Researcher: The target is a bacterial DUF86 domain-containing protein.

Target sequence: MPRDDRLTLELMLDTANRLRGLARQVGRRAFDEDDVARLASLHLIQRLGEGASRLSADFRAAHPEFPWAEMIGMRNRIVHGYDDLDPDVVWRVAAEDVEPVIAGLERSLAQRPAD

Starting minibinder: MKKRRVFTLTRPEDGIEAEVIVVKDGDKLVEIKIEFEYKGKVYVYELEGDKVTISPKNDPNEKEVLLFLADFYLEGLPEFN

Predicted starting complex, target first:
């Protein structure tokens, strides 16, 4: 794994852990009723998608278990329109969809460093 | 058990500084207050229990202020984890 990909994965794992932690700390009501908490979550989701785009094409091709298209697609939607995002979708990403991403990132970083 | 922390965050991009108070009960956020000055006005976000307030209301800088608050909120929660 190239050094640049490893650094990006480390940042992505930190970002994904923060997203999951935020959802656990504030609960579903905050995503429905608190614009500040929801915007913070959107910022984390955007950063995660930016990380997915920065990873090498070789890494993404070798790790098809990640939902690359969905992550990059969510980032693109957030960049083009904060105001119209469905809180139900944001909540599901933060509370549920992030879990397999965290697990995948942990497995990738536990692998042997790039030669 | 409730844990309370008071701290200051500074945005590196523009030097805007906020005072942040966070109270958590186990994993649950019970209280957060974020206060900062921008363009000569003081802005305050408060969460107490289930009630959220942002002051001043109907402010012409509202979109910028919400983005600053989201940044401070995001950076404040990890410090308390």
């Amino acid at each position: 794994m190239p050094r640049d990909d490893r650094l990006t994965l480390e940042l992505m794992l930190d970002t994904a852990n923060r997203l999951r932690g935020l959802a656990r700390q504030v609960g579903r009501r905050a995503f429905d009723e608190d614009d500040v908490a929801r915007l913070a979550s959107l910022h984390l989701i955007q950063r995660l998608g930016e990380g997915a785009s920065r990873l090498s094409a070789d890494f993404r091709a070798a790790h098809p278990e990640f939902p690359w298209a969905e992550m990059i697609g969510m980032r693109n939607r957030i960049v083009h329109g904060y105001d119209d995002l469905d809180p139900d979708v944001v909540w599901r990403v933060a509370a549920e969809d992030v879990e397999p991403v965290i697990a995948g990132l942990e497995r990738s970083l536990a692998q042997r460093p790039a030669d | 058990m409730k844990k309370r922390r008071v701290f200051t965050l500074t945005r590196p991009e523009d030097g805007i500084e906020a005072e942040v108070i966070v109270v958590k009960d186990g994993d649950k956020l019970v209280e957060i207050k974020i206060e900062f000055e921008y363009k000569g006005k003081v802005y305050v976000y408060e969460l107490e229990g289930d009630k959220v307030t942002i002051s001043p209301k109907n402010d012409p800088n509202e979109k910028e202020v919400l983005l600053f608050l989201a940044d401070f909120y995001l950076e404040g929660l990890p410090e308390f984890n």

Modeller: All structures and binding changes here are computed, reflecting how a structure prediction model judges each variant's interface, and none is measured.

Researcher: What happens with L to K at position 47 and V to A at position 52 of the binder?

Modeller: Predicted binding is far weaker, and the mutant cannot be reliably placed. Both positions are on strands: L47 had no lasting contact, while V52 rested against target D34. Alanine may be too short to do that, though either change could be responsible.

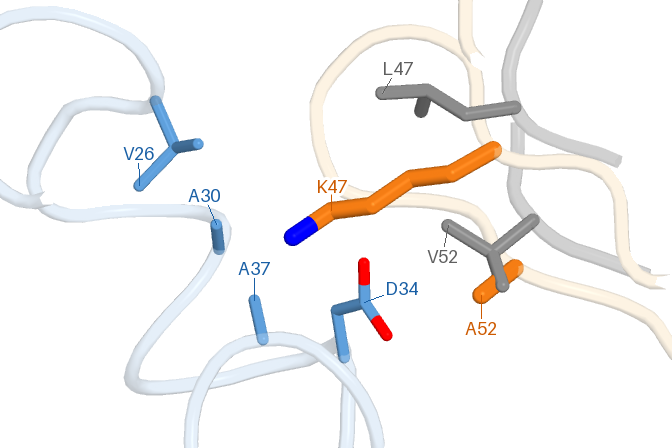
Changes at 47 and 52 overlaid on the earlier pose near target D34, with old side chains gray, new ones orange and target residues blue. Here and below, any dashes link polar atoms that lie close in one sampled model; the text goes by what most predictions agree on, which may be fewer bonds.

Researcher: And those two changes plus K to R at position 28?

Modeller: Again a large predicted loss, with no trustworthy pose. Strand residue K28 made no lasting target contact, and exchanging one positive side chain for another brings no rescue.

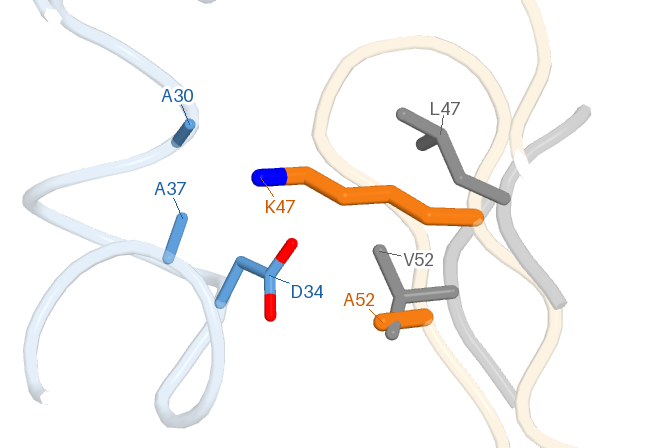
Changes at 47 and 52 overlaid on the earlier pose, with target A30, D34 and A37.

Researcher: What about Y to G at position 45 with L to Y at position 74?

Modeller: The pair is expected to hurt badly, leaving the pose uncertain. Strand residue Y45 hydrogen-bonded to target D34 and lay against D34 and V36, which glycine has no side chain to reproduce. Helix residue L74 nestled against target R18 and L44, where tyrosine may be too bulky.

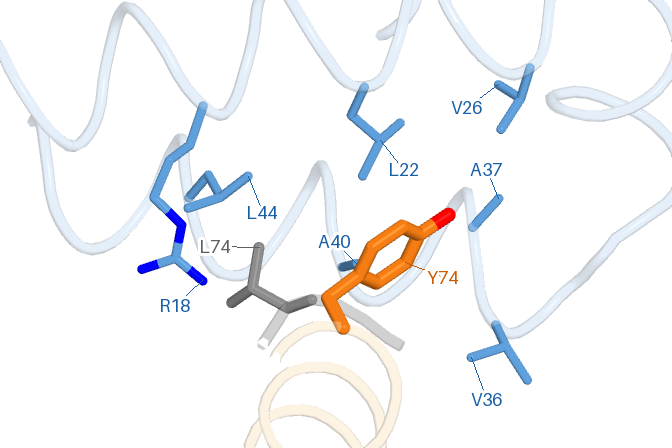
L to Y at position 74, near target R18, A40 and L44.

Researcher: L to V at position 29 and I to Y at position 54?

Modeller: These strand changes are predicted to be tolerated, with no real difference. V29 gains a backbone hydrogen bond to target Q25, while Y54 loses isoleucine's faint contact with target V36. The starting design remains the incumbent.

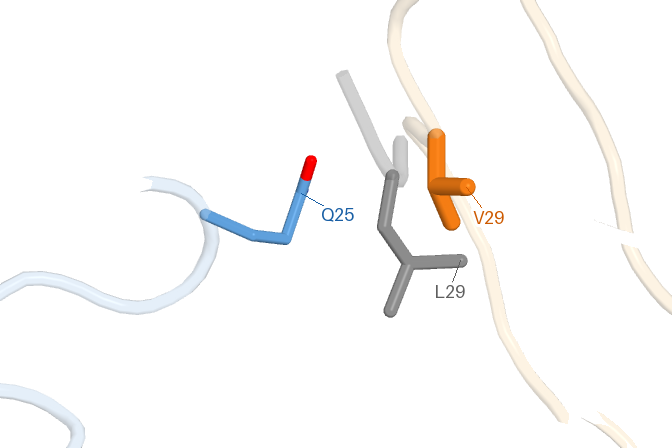
L to V at position 29 beside target Q25, with the old binder overlaid on the new pose.

Researcher: How about K to R at position 28 with P to K at position 78?

Modeller: Predicted binding is much stronger, making this the incumbent. R28 has no lasting target contact. In the helix, P78 only grazed target R18, whereas K78 lies against it despite their shared positive charge. Lysine's long hydrocarbon stem may supply useful packing, and removing proline may steady the helix, but neither change is tested alone.

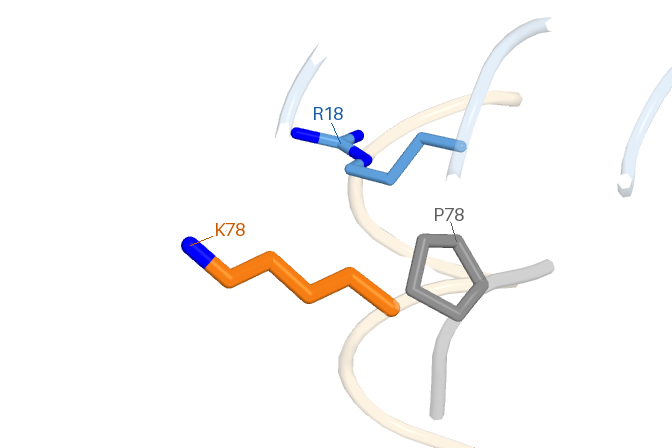
P to K at position 78, beside target R18.

Researcher: D to N at position 27 and K to Y at position 63?

Modeller: That is expected to be a weaker binder. Loop position 27 brushes target Q25 either way. Tyrosine loses helix residue K63's light contact with target Y82 and D83, perhaps because the charge attracting D83 is gone. Binder D50 also loses its salt bridge to target R29.

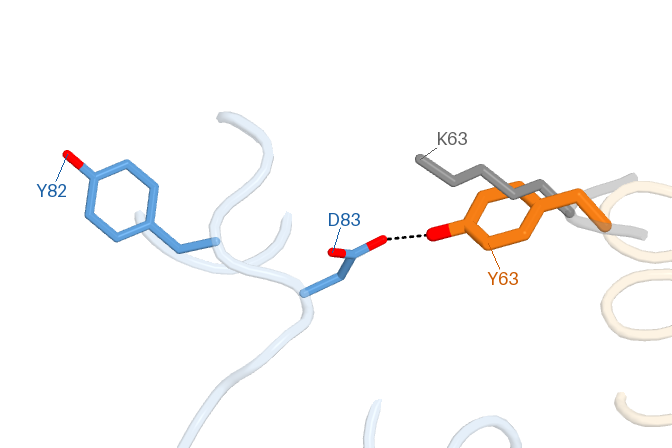
K to Y at position 63, with target Y82 and D83.

Researcher: What do L to R at position 66 and D to N at position 71 do?

Modeller: They give a predicted loss, even though R66 forms a salt bridge to target D35 where leucine made only light contact. Further along the helix, N71 loses aspartate's faint contact with target H43, and binder L74 leaves H43 too. An added charge pair need not improve an interface.

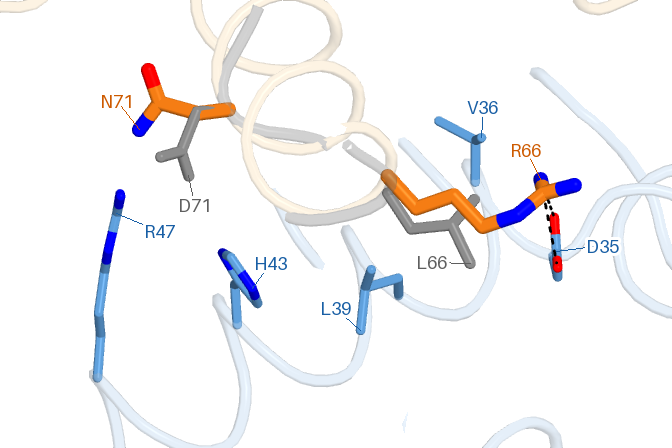
Changes at 66 and 71, with target D35, L39 and H43.

Researcher: Y to L at position 73 with E to R at position 75?

Modeller: This helix pair is predicted to be very damaging. L73 keeps tyrosine's contacts with target L22, V36 and A37. R75 loses glutamate's slight contact with target R18, and charge reversal there may cause repulsion. Binder L67 also leaves target L39, and new packing elsewhere does not compensate.

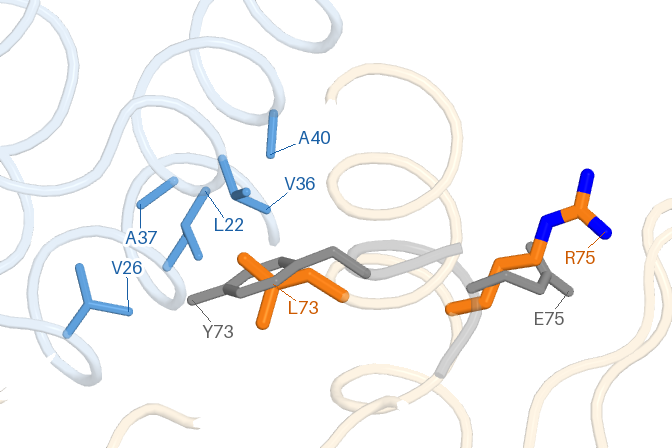
Changes at 73 and 75, with target L22, V36 and A37.

Researcher: Consider R to K at position 5, K to M at position 24 and L to K at position 47.

Modeller: Together these strand changes are expected to help, and all three enter the incumbent. Position 5 stays off the target. M24 settles against target Q25, which lysine only skimmed, and K47 just reaches target D34. Binder L29 gains a backbone hydrogen bond with Q25, and both L29 and Y73 now meet target V26. Uncharged methionine may help this edge close up. Since K47 is acceptable here, A52 looks the likelier cause of the earlier losses.

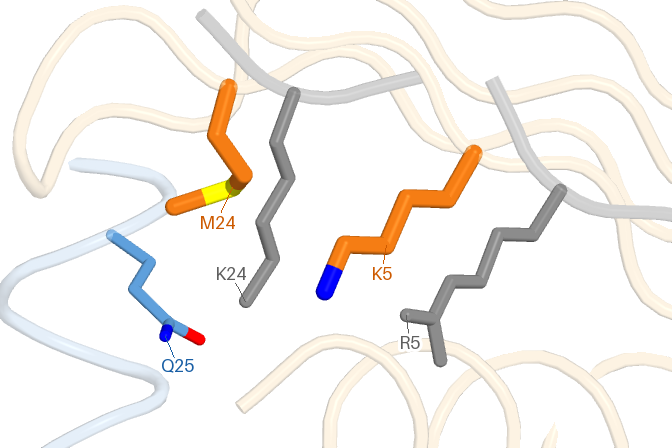
Changes at 5 and 24, with target Q25.

Researcher: Y to N at position 45 and A to F at position 70?

Modeller: Predicted binding is far weaker, with no dependable pose. Asparagine lacks the ring that covered target D34 and V36. Helix residue A70 fitted against target L39 and A40, probably leaving little room for phenylalanine. Either could be at fault.

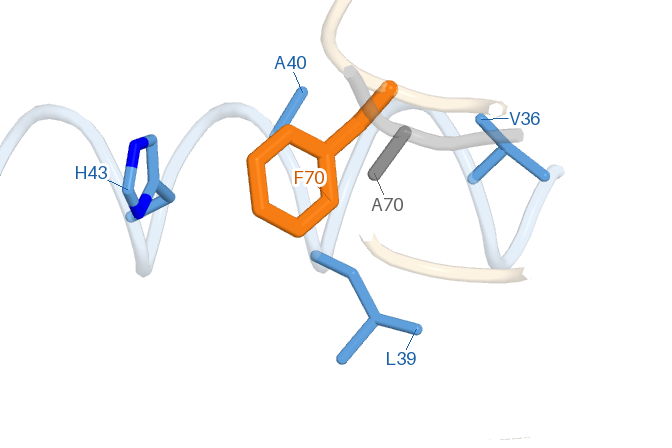
A to F at position 70, near target L39, A40 and H43.

Researcher: What about Y to K at position 45 with Y to M at position 73?

Modeller: The mutant is expected to be a much weaker binder. K45 forms a salt bridge to target D34 and still meets V36, but loses tyrosine's packing against D34. M73 keeps target V36 and A37 while giving up L22 and V26, and binder L74 leaves target H43. Charge may be a poor substitute for the ring at 45.

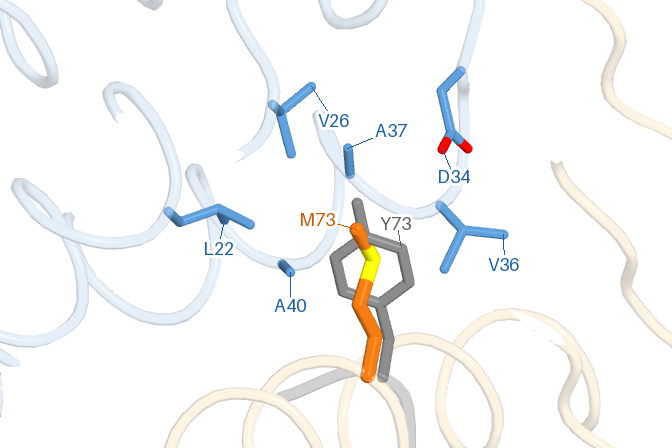
Y to M at position 73, near target L22, V26, V36 and A37.

Researcher: R to P at position 28 and K to E at position 78?

Modeller: The predicted loss is large, and the pose unresolved. Glutamate might seem a natural partner for target R18, but it is shorter than the lysine that lay there. Meanwhile, proline could distort the strand beside binder L29, whose backbone bonds to target Q25.

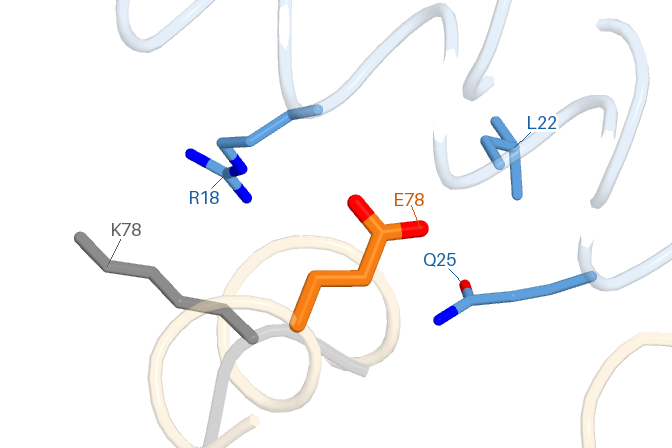
K to E at position 78 overlaid on the earlier pose, with target R18, L22 and Q25.

Researcher: D to N at position 27 with Y to W at position 45?

Modeller: These are expected to hurt greatly. N27 skims target R24 and Q25 as aspartate did. W45 still covers target D34 and V36 but loses the hydrogen bond, and binder L29, V52 and L74 lose packing against target V26, D34 and H43, respectively. This suggests that tyrosine's hydroxyl and size both matter.

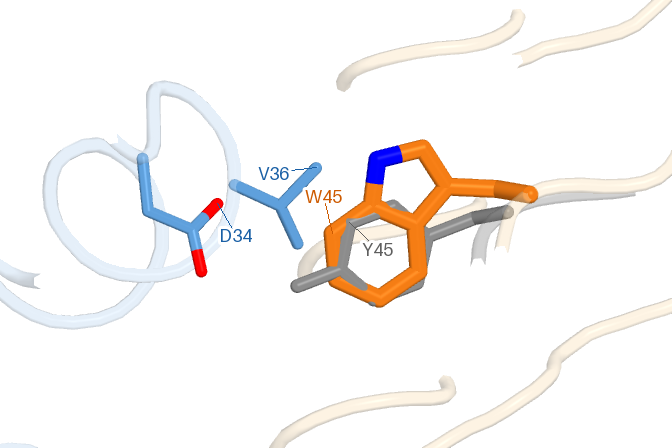
Y to W at position 45, with target D34 and V36.

Researcher: L to N at position 29 and L to M at position 66?

Modeller: Predicted binding drops steeply. N29 retains the backbone bond to target Q25 but loses leucine's packing against Q25 and V26, plausibly because it is small and polar. M66 makes fuller contact with target D35 and V36, without making up the difference.

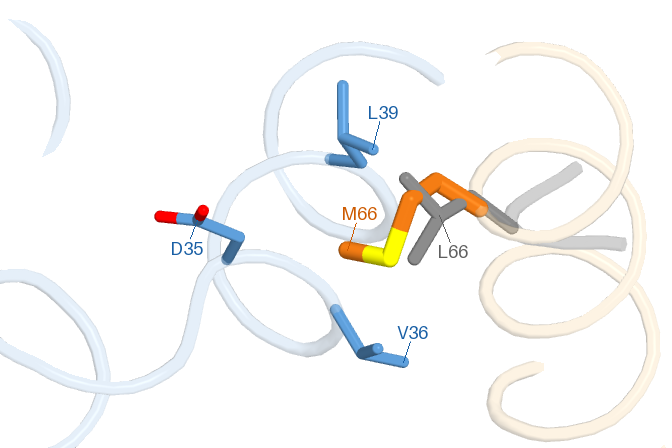
L to M at position 66, with target D35, V36 and L39.

Researcher: What happens with D to E at position 27 and Y to L at position 73?

Modeller: The pair is predicted to be advantageous and becomes the incumbent. E27 still only grazes target R24 and Q25. L73 keeps target V36 and A37 but releases L22 and V26, and binder L29 also leaves V26. In exchange, binder K47 forms a salt bridge to target D34, and binder L77 meets Q25. The smaller leucine may let the binder settle differently, which casts suspicion on R75 in the earlier L73 mutant.

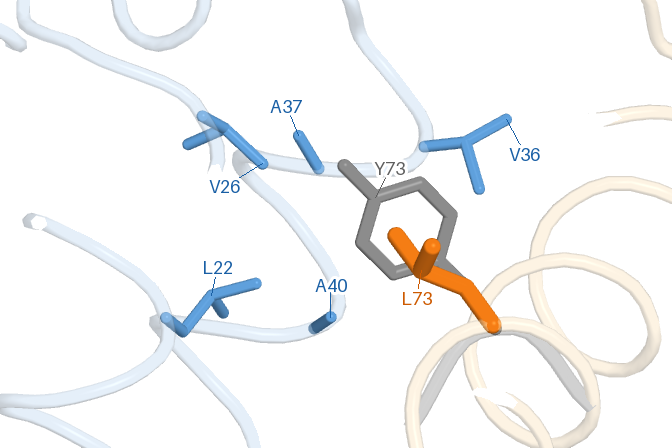
Y to L at position 73, near target L22, V26, V36 and A37.

Researcher: L to V at position 67 with F to K at position 68?

Modeller: Predicted binding is essentially unchanged, so the incumbent stays. Both helix positions are peripheral: 67 brushes target L39 either way, and neither residue at 68 holds a target contact.

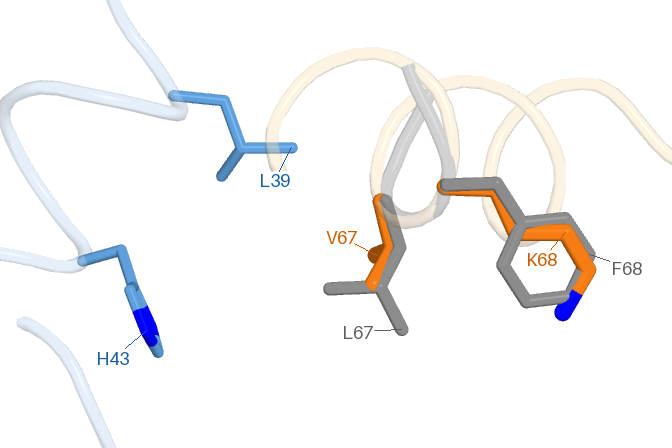
Changes at 67 and 68, with target L39 and H43.

Researcher: And E to R at position 62 with L to Y at position 73?

Modeller: That is expected to hurt. Helix residue R62 gains a salt bridge to target D35 where glutamate had no lasting contact, and Y73 regains target L22 and V26. However, binder K47 loses its bridge to D34 and L77 leaves Q25, supporting the idea that those contacts depend on the smaller residue at 73.

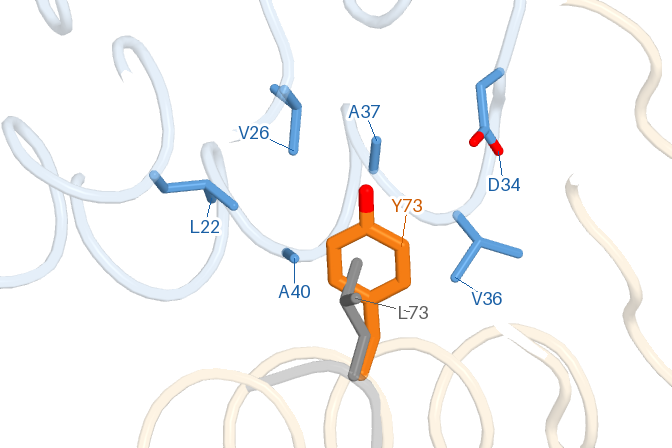
L to Y at position 73, near target L22, V26, D34 and V36.

Researcher: Which design is best overall?

Modeller: The incumbent carrying K5, M24, E27, R28, K47, L73 and K78. Its predicted binding is far stronger than the starting design's, with a confidently modelled interface.

Final sequence: MKKRKVFTLTRPEDGIEAEVIVVMDGERLVEIKIEFEYKGKVYVYEKEGDKVTISPKNDPNEKEVLLFLADFLLEGLKEFN

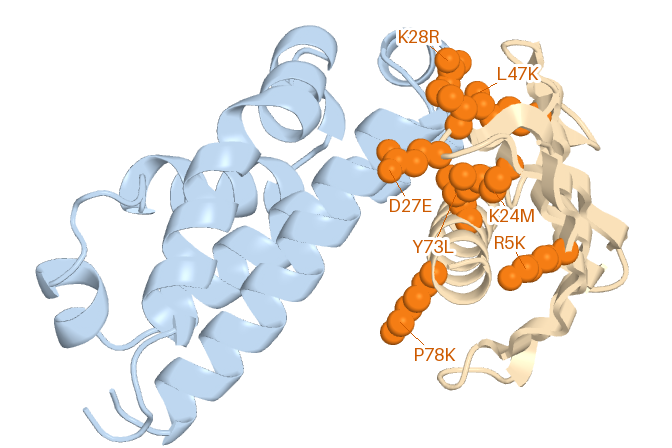
The final complex, with the target pale blue, the binder pale orange and changed side chains as orange spheres.

Researcher: What does this target want from a binder?

Modeller: Around target D34, the predictions favor binder Y45 for its ring and hydrogen bond, V52 for packing and K47 for a salt bridge. Binder D50 pairs with target R29. Against target Q25, they favor nonpolar M24, L29 and L77, with 29 also supplying a backbone bond.

On the binder's helix, they favor a small residue at 70 and leucines at 69, 73 and 74, covering target V36, A37, L39, A40 and L44. Lysine at 78 lies along target R18.

Since changes came in groups, the warnings are inferences. The predictions disfavor replacing Y45, shrinking V52, enlarging 70 or 74, a polar residue at 29, proline at 28, and charge reversal at 75 or 78. Neither mutant that adds a salt bridge to target D35 brings a predicted gain.